# Reading substitutions in a minibinder for a lipoate–protein ligase

The target is a lipoate–protein ligase, or possibly one domain of it, from a Desulfurococcaceae archaeon.

Target sequence: MSYSVHVEVKEEKVFSVYLEVDESCRVTKLVISGDFFAFPPELLDEAESRASGQALEGVTELVGGYLEKVALVGVSRARALEVLRRAVEEGLRRCRGG

Starting binder, 85 residues: NRFSVFELYKEIEDPEIVREFIRSLVENVRRNSEVHPDENYYIELADPSQIDEVKRELEENGFEVLDVYEEDGLYVIEVRRRRSQ

Predicted complex (target, then binder):
């Protein structure tokens, strides 16, 4: 018995990171969103859950570890890690700048 | 926001693989709704045989199906995040 599987991505998919950070520069909410495919998708849920309550300085490494493990379709791992890094750096700038 | 699923073209069409793509798609809709909870979301499918499963998964994940229609050769499922009472 045989099956046919073909995945076609006509345009690069959107990969976004949304952050809410408290006055102590700790993450209260992190959402990974977009229209890419992730396998298993539960790893993204776990990354988001583990990021909650963390000091922002440690989030790139923590969540980045999950992005290294998940299989991504529609966005390169390098692009996903870059988006994460930029989101965290922007958050840190706001925590330090007043 | 529109989410598109393209027909699988590989030599093997494994039901478990199809289910994983549907799960990933539904999770993406849920994740986007965490950021934009008041928006309608549109799921575009090329394969109409997937409509019932995608609808069911979205409903099980807290979405209300508003409409299912055909547009530009694709099947579109329109949903919104279900409001609690």
């Amino acid at each position: 018995m045989s099956y046919s599987v073909h995945v076609e991505v006509k345009e690069e998919k959107v990969f976004s990171v949304y952050l809410e950070v408290d006055e102590s520069c700790r993450v209260t909410k992190l959402v990974i969103s977009g229209d890419f495919f992730a396998f298993p998708p539960e790893l993204l849920d776990e990354a988001e859950s583990r990021a909650s309550g963390q000091a922002l300085e440690g989030v790139t490494e923590l969540v980045g570890g999950y992005l290294e493990k998940v299989a991504l379709v529609g966005v390169s791992r390098a692009r996903a890690l870059e988006v994460l890094r930029r989101a965290v750096e922007e958050g840190l700038r706001r925590c330090r700048g007043g | 926001n529109r989410f598109s699923v393209f027909e699988l073209y590989k030599e093997i069409e494994d039901p478990e693989i199809v289910r994983e793509f549907i799960r990933s798609l539904v999770e993406n809709v849920r994740r986007n709704s965490e950021v934009h909870p008041d928006e309608n979301y549109y799921i575009e499918l090329a394969d109409p045989s997937q409509i019932d499963e995608v609808k069911r998964e979205l409903e099980e994940n807290g979405f209300e199906v508003l409409d299912v229609y055909e547009e530009d050769g694709l099947y579109v499922i329109e949903v919104r995040r279900r409001r609690s009472q």

The target's site includes a strand running through Val31 and Ser33, an aromatic stretch around Phe37 and Phe39, and a helix bearing Pro41, Glu42, Asp45 and Glu48. The binder meets it mainly with its first helix.

All structures here are computed, and every outcome is judged from those models rather than measured. Each mutant is compared with the working design, the best so far. Substitutions are always in the binder.

## Glu13Gln + Arg23Glu + Asn32Tyr

Loop residue Glu13 grazes target Tyr3. In the helix, Arg23 rests on target Pro41 and pairs with Glu42, while Asn32 hydrogen-bonds to the backbone of target Gly34. What do these substitutions do?

Prediction: The modelled interaction gets much weaker, with no reliable pose. Glu23 would face a like charge and Tyr32 may crowd the target backbone, but their effects cannot be separated.

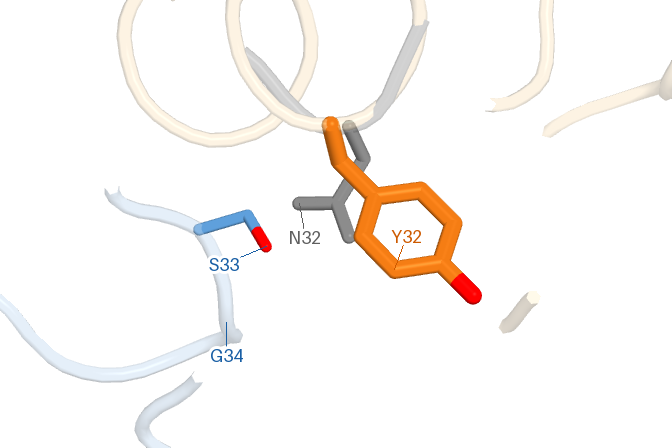
Asn32Tyr overlaid on the earlier pose near target Ser33 and Gly34, with the old side chain gray, the new one orange and target residues blue. Here and below, any dashes link polar atoms that lie close in one sampled model; the discussion ignores those that don't recur across predictions.

## Glu13Leu + Ser24Tyr + Leu25Tyr

Glu13 and Leu25 only brush the target. Helical Ser24 sits against target Phe37 and Phe39 and hydrogen-bonds to the Ala38 backbone. How do a leucine and two tyrosines fare?

Prediction: The result is a far weaker modelled interaction and an uncertain placement. Ser24's snug position may have no room for a ring.

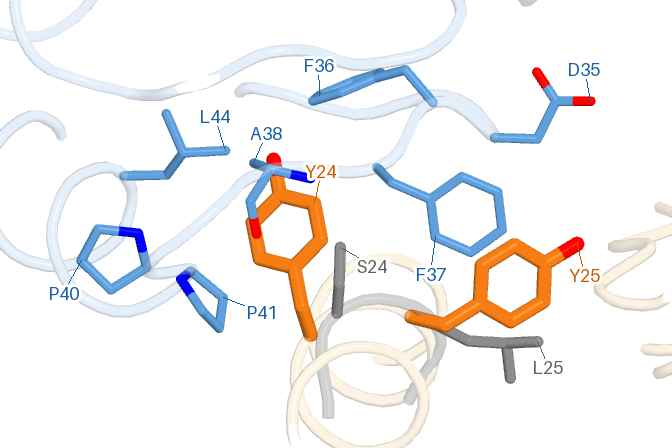
Ser24Tyr + Leu25Tyr overlaid on the earlier pose near target Phe37, Ala38 and Pro41.

## Phe6Gly + Phe21Val

Phe6, in the first strand, touches target Lys10. Helical Phe21 lies against target Val7, Phe37 and Phe39. What follows when both shrink?

Prediction: The modelled interaction weakens, and no dependable pose emerges. Less hydrophobic surface is a likely cause, and glycine may also loosen the strand.

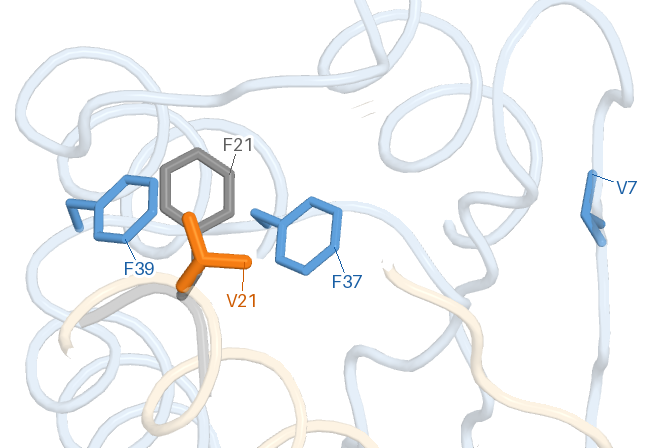
Phe21Val with target Val7, Phe37 and Phe39.

## Val35Thr

Val35, in the helix, nestles against target Tyr18 and Val31. What does a threonine of nearly the same shape do?

Prediction: The modelled interaction becomes much weaker, and the binder cannot be placed confidently. Only a methyl has become a hydroxyl, which suggests that this patch needs a nonpolar partner.

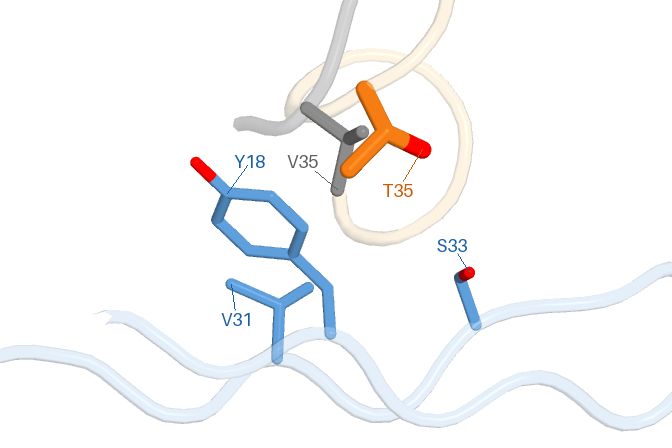
Val35Thr with target Tyr18, Val31 and Ser33.

## Lys10Leu

The binder's Lys10 lies in a loop with no consistent target contact. Does leucine make a difference?

Prediction: The modelled interaction stays about the same. Leu10 also finds no lasting partner, although binder Leu8 now meets target Phe37. The starting binder remains the working design.

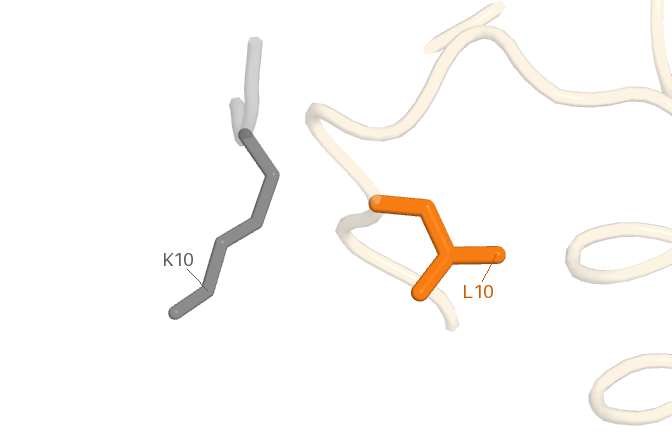
Lys10Leu, with the old binder overlaid on the new pose and no target residue close enough to draw.

## Phe21Tyr + Val35Ile

Phe21 contacts target Val7, Phe37 and Phe39, and Val35 contacts target Tyr18 and Val31. What if each grows a little?

Prediction: The modelled interaction gets stronger, and this mutant becomes the working design. Tyr21 keeps both target phenylalanines, and Ile35 keeps valine's partners. The pose shifts, bringing binder Phe6 onto target Asp35 and binder Leu8 onto target Phe37. Slightly fuller packing may explain the gain, though neither substitution is tested alone.

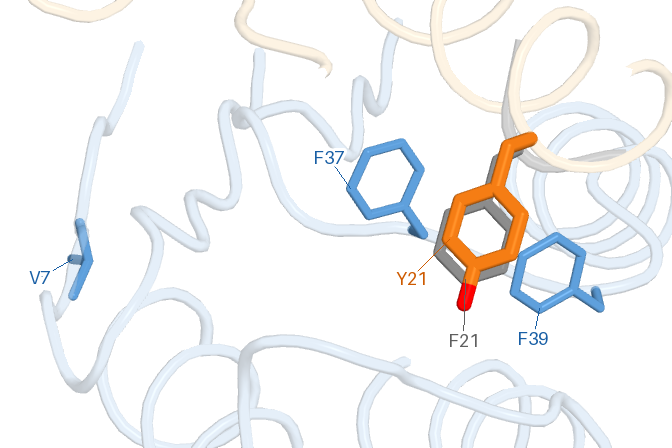
Phe21Tyr with target Val7, Phe37 and Phe39.

## Glu7Ser + Asn32Met

Strand residue Glu7 skims target Lys13 and Phe37, while Asn32 now just reaches target Ser33. What comes of replacing them?

Prediction: A much weaker modelled interaction results, without a trustworthy pose. The light original contacts do not explain so large a loss.

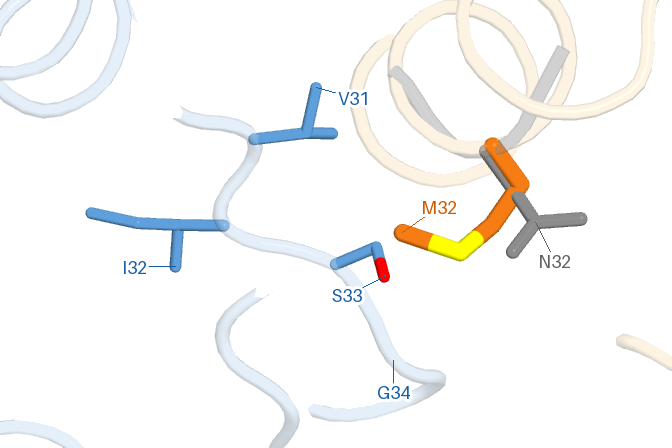
Asn32Met overlaid on the earlier pose beside target Val31 to Gly34.

## Arg2Gly + Phe3Tyr + Val18Leu

In the opening loop, Arg2 touches target Val14 near the like-charged Lys10, and Phe3 lies on target His6, Val14, Ser16 and Gly34. Helical Val18 has no regular target partner. How does this trio perform?

Prediction: There is little change in the modelled interaction, so the working design stands. Gly2 and Leu18 make no stable contact, while Tyr3 rests against and hydrogen-bonds to target Asp35. The loop may simply trade one set of contacts for another.

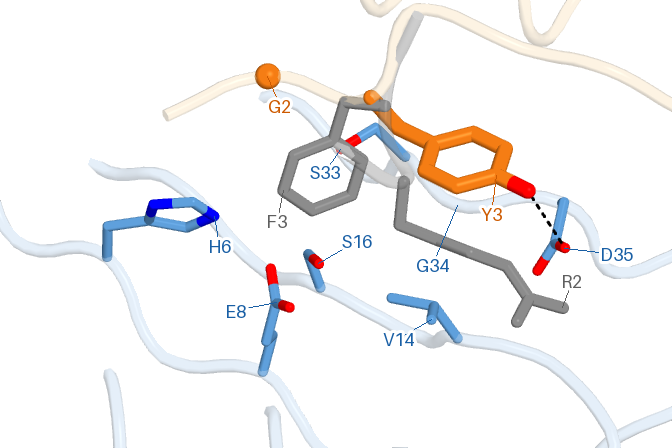
Phe3Tyr + Arg2Gly with target His6, Val14, Ser16, Gly34 and Asp35.

## Arg23Phe + Ile35Met

Arg23 meets target Pro41 and Glu42, and Ile35 covers target Tyr18 and Val31. How do phenylalanine and methionine compare?

Prediction: The modelled interaction is far weaker, and the pose is unresolved. Phenylalanine cannot form the salt bridge, and flexible methionine may fit less neatly than isoleucine.

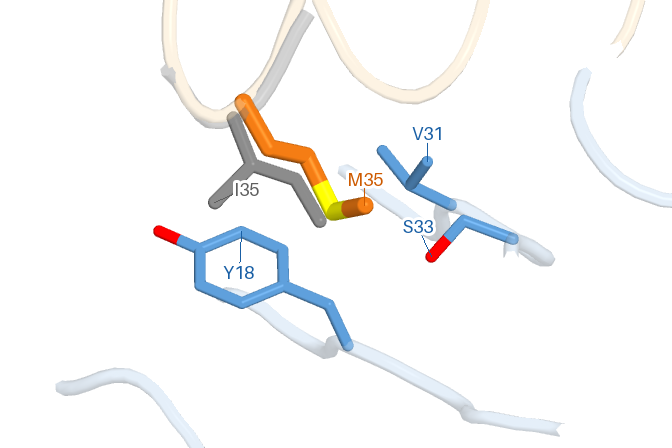
Ile35Met overlaid on the earlier pose near target Tyr18, Val31 and Ser33.

## Phe6Trp + Glu20Phe + Tyr21His

Phe6 touches target Asp35, helical Glu20 leans on target Phe39, and Tyr21 contacts target Phe37 and Phe39. What does this set of rings bring?

Prediction: The modelled interaction weakens sharply, leaving no credible pose. Smaller, more polar histidine may cover the target's phenylalanines poorly, though either other substitution could contribute.

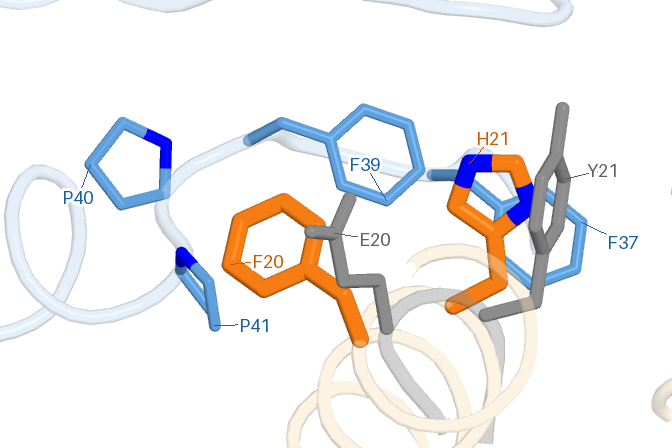
Tyr21His + Glu20Phe with target Phe37, Phe39, Pro40 and Pro41.

## Arg2Val + Ile35Trp

Arg2 lies against target Val14, and Ile35 against target Tyr18 and Val31. What happens with valine and tryptophan?

Prediction: This pair makes the modelled interaction much weaker and the placement unreliable. Arg2 was replaced earlier with little net effect, so suspicion falls on tryptophan's bulk.

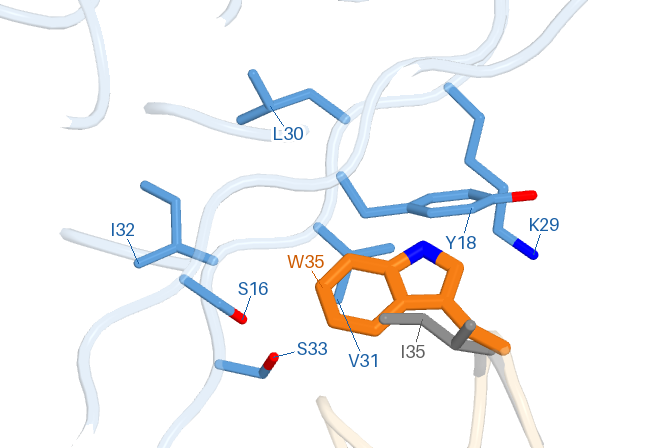
Ile35Trp overlaid on the earlier pose near target Tyr18, Val31 and Ser33.

## Leu25Met + Glu27Arg + Asp47Arg

Leu25 brushes target Phe37, and helical Glu27 touches target Pro41 close to the like-charged Asp45. Asp47, in a binder loop, has no steady partner. What is their combined effect?

Prediction: The modelled interaction gets much stronger, giving a new working design. Arg27 forms salt bridges with target Asp45 and Glu48, lies on Pro41 and Leu44, and hydrogen-bonds to the Ile32 backbone. Met25 still only brushes the target, and Arg47 makes no lasting contact. Turning repulsion into attraction at position 27 is the likeliest reason, although it is not isolated.

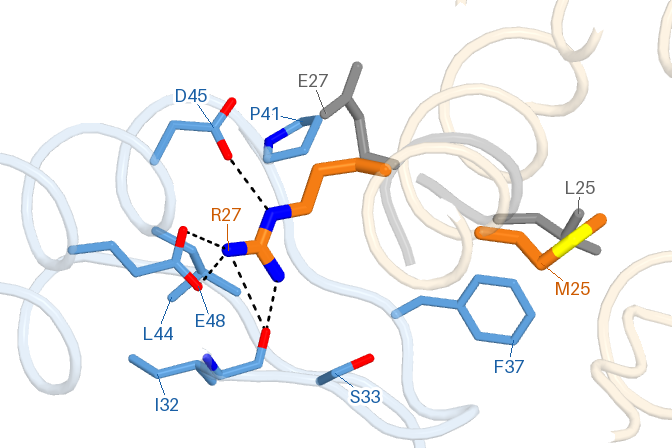
Glu27Arg + Leu25Met with target Ile32, Phe37, Pro41, Leu44, Asp45 and Glu48.

## Val5Ile + Glu20Arg + Tyr21Asn

Strand residue Val5 contacts target Phe37, Glu20 contacts target Phe39, and Tyr21 touches both. How does this patch respond?

Prediction: The modelled interaction gets weaker. Arg20 still reaches target Phe39, but Asn21 keeps only Phe37, which Ile5 scarcely touches. Thinner coverage of the aromatic patch probably accounts for the loss.

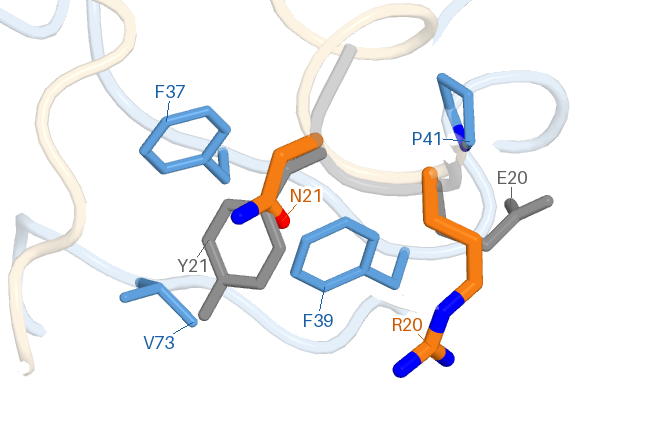
Tyr21Asn + Glu20Arg with target Phe37, Phe39, Pro41 and Val73.

## Leu8Met + Arg27Lys

Loop residue Leu8 rests on target Phe37 and Val73. Arg27 links target Ile32, Pro41, Leu44, Asp45 and Glu48. Where do two conservative substitutions lead?

Prediction: They weaken the modelled interaction. Met8 keeps leucine's partners and adds target Lys13, but Lys27 retains only target Pro41 and Asp45. Charge alone seems insufficient, since arginine's broad guanidinium group can engage more partners at once.

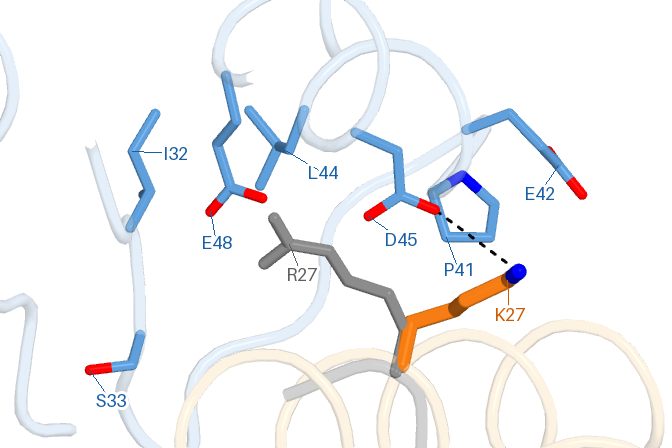
Arg27Lys with target Ile32, Pro41, Leu44, Asp45 and Glu48.

## Glu7Ser

Glu7 now sits near target Glu12, another negative charge. What does serine do on its own?

Prediction: The modelled interaction strengthens, and the substitution joins the working design. Ser7 only grazes target Lys13 and Phe37, so relief of repulsion is the probable benefit. This points to Asn32Met as the trouble in the earlier pairing, though the background has since changed.

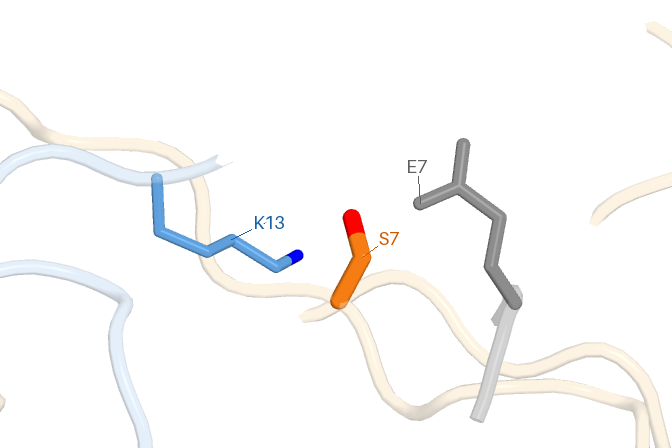
Glu7Ser near target Lys13, with the old binder overlaid on the new pose.

## Glu20Phe + Arg30His + Arg31His

Glu20 leans on target Phe39. Along the helix, Arg30 pairs with target Asp45, while Arg31 pairs with target Glu48, touches Val31 and hydrogen-bonds to the Leu30 backbone. How do rings serve here?

Prediction: The modelled interaction ends up much weaker. Phe20 keeps its contact, but His30 has no steady partner and His31 only hydrogen-bonds to target Glu48. Short, mostly neutral histidines apparently cannot replace the salt bridges.

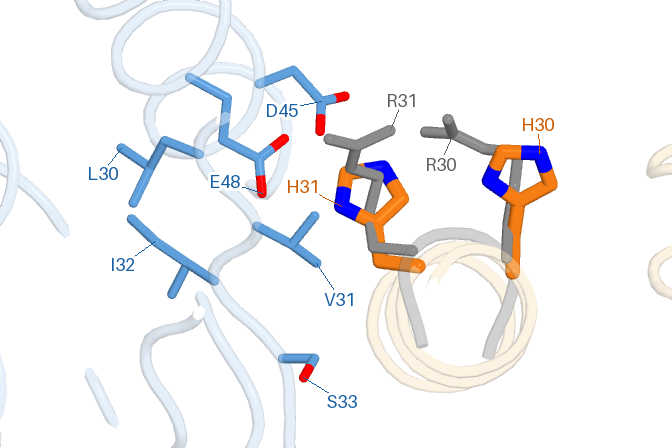
Arg31His + Arg30His with target Leu30, Val31, Asp45 and Glu48.

## Phe6Tyr + Glu20Met + Asn32His

Phe6 touches target Asp35, Glu20 touches target Phe39, and Asn32 makes a backbone hydrogen bond with target Ser33. Which way does this mutant go?

Prediction: A weaker modelled interaction follows. Met20 stays on target Phe39, but Tyr6 leaves target Asp35 and His32 loses the hydrogen bond. Either loss could matter.

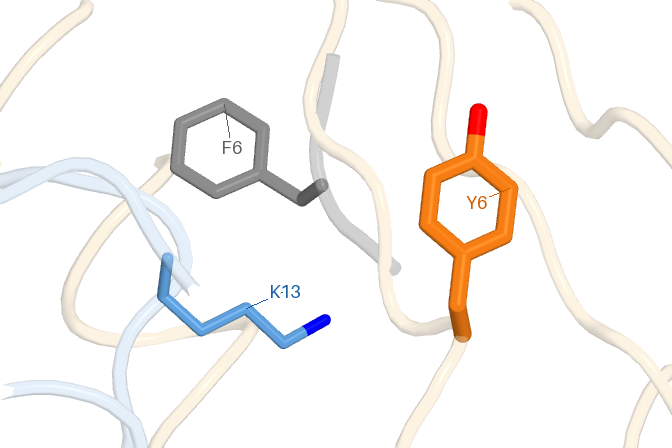
Phe6Tyr near target Lys13, with the old binder overlaid on the new pose.

## Glu34Thr + Ile35Phe

Helical Glu34 forms a salt bridge with target Lys29, and Ile35 sits on target Tyr18 and Val31. What do threonine and phenylalanine offer?

Prediction: The modelled interaction grows weaker. Phe35 keeps both partners, while Thr34 has none. Binder Asn28 and Arg31 each lose a hydrogen bond, though Asn32 gains one. The missing salt bridge, the larger ring or both may be responsible.

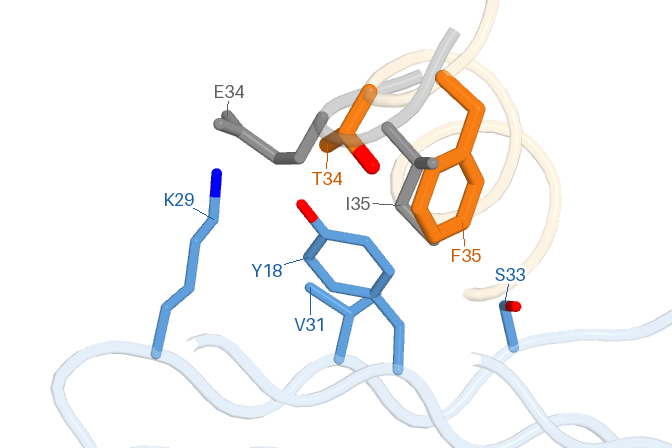
Ile35Phe + Glu34Thr with target Tyr18, Lys29, Val31 and Ser33.

## Arg23Met + Arg27Glu + Arg31Leu

Arg23 pairs with target Glu42, Arg27 with target Asp45 and Glu48, and Arg31 with target Glu48. What happens when all are exchanged?

Prediction: The modelled interaction becomes far weaker, with no convincing pose. Removing these salt bridges and setting a glutamate against the acidic helix is the likely cause.

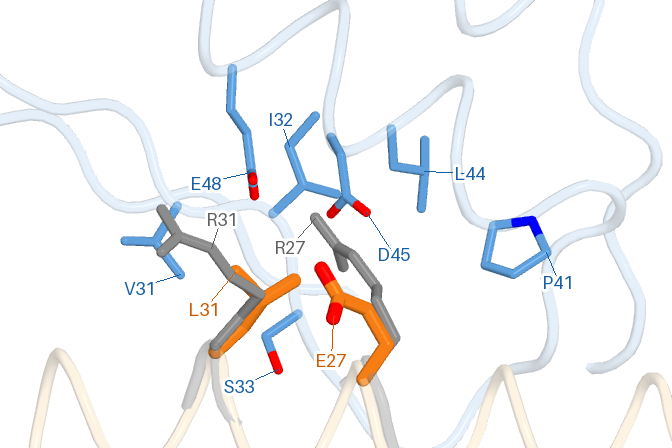
Arg27Glu + Arg31Leu overlaid on the earlier pose near target Val31, Pro41, Asp45 and Glu48.

## What this target wants

The best design carries Glu7Ser + Phe21Tyr + Leu25Met + Glu27Arg + Val35Ile + Asp47Arg. Its modelled interaction is much stronger than the starting binder's, and its interface is confidently predicted.

Final sequence: NRFSVFSLYKEIEDPEIVREYIRSMVRNVRRNSEIHPDENYYIELARPSQIDEVKRELEENGFEVLDVYEEDGLYVIEVRRRRSQ

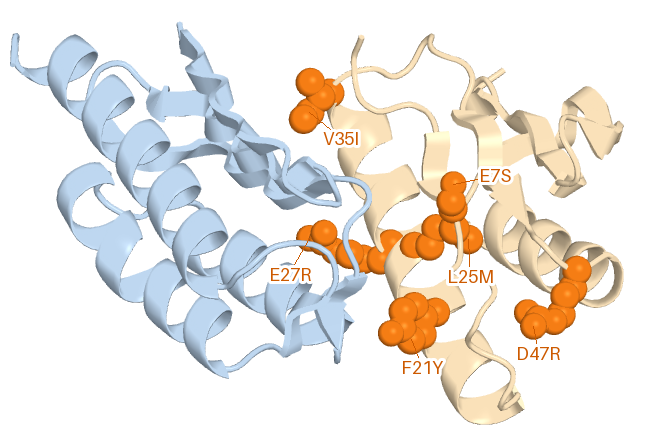
The final complex, with the target pale blue, the binder pale orange and side chains that differ from the start as orange spheres.

The predictions favor arginines at binder positions 23, 27, 30 and 31, facing target Glu42, Asp45 and Glu48, with binder Glu34 opposite target Lys29. They favor tyrosine or phenylalanine at position 21 over target Phe37 and Phe39, and a compact hydrophobic residue such as isoleucine at position 35 against target Tyr18 and Val31. Binder Ser24, Asn28 and Asn32 supply close hydrogen bonds and seem best kept, although Asn28 is never varied.

The models argue against acidic side chains at binder positions 7 and 27, bulk at 24 and 32, small or nonaromatic residues at 21, and polar or oversized ones at 35. Most of these preferences are inferred from combined substitutions; only those for serine over glutamate at 7 and valine over threonine at 35 are shown in isolation.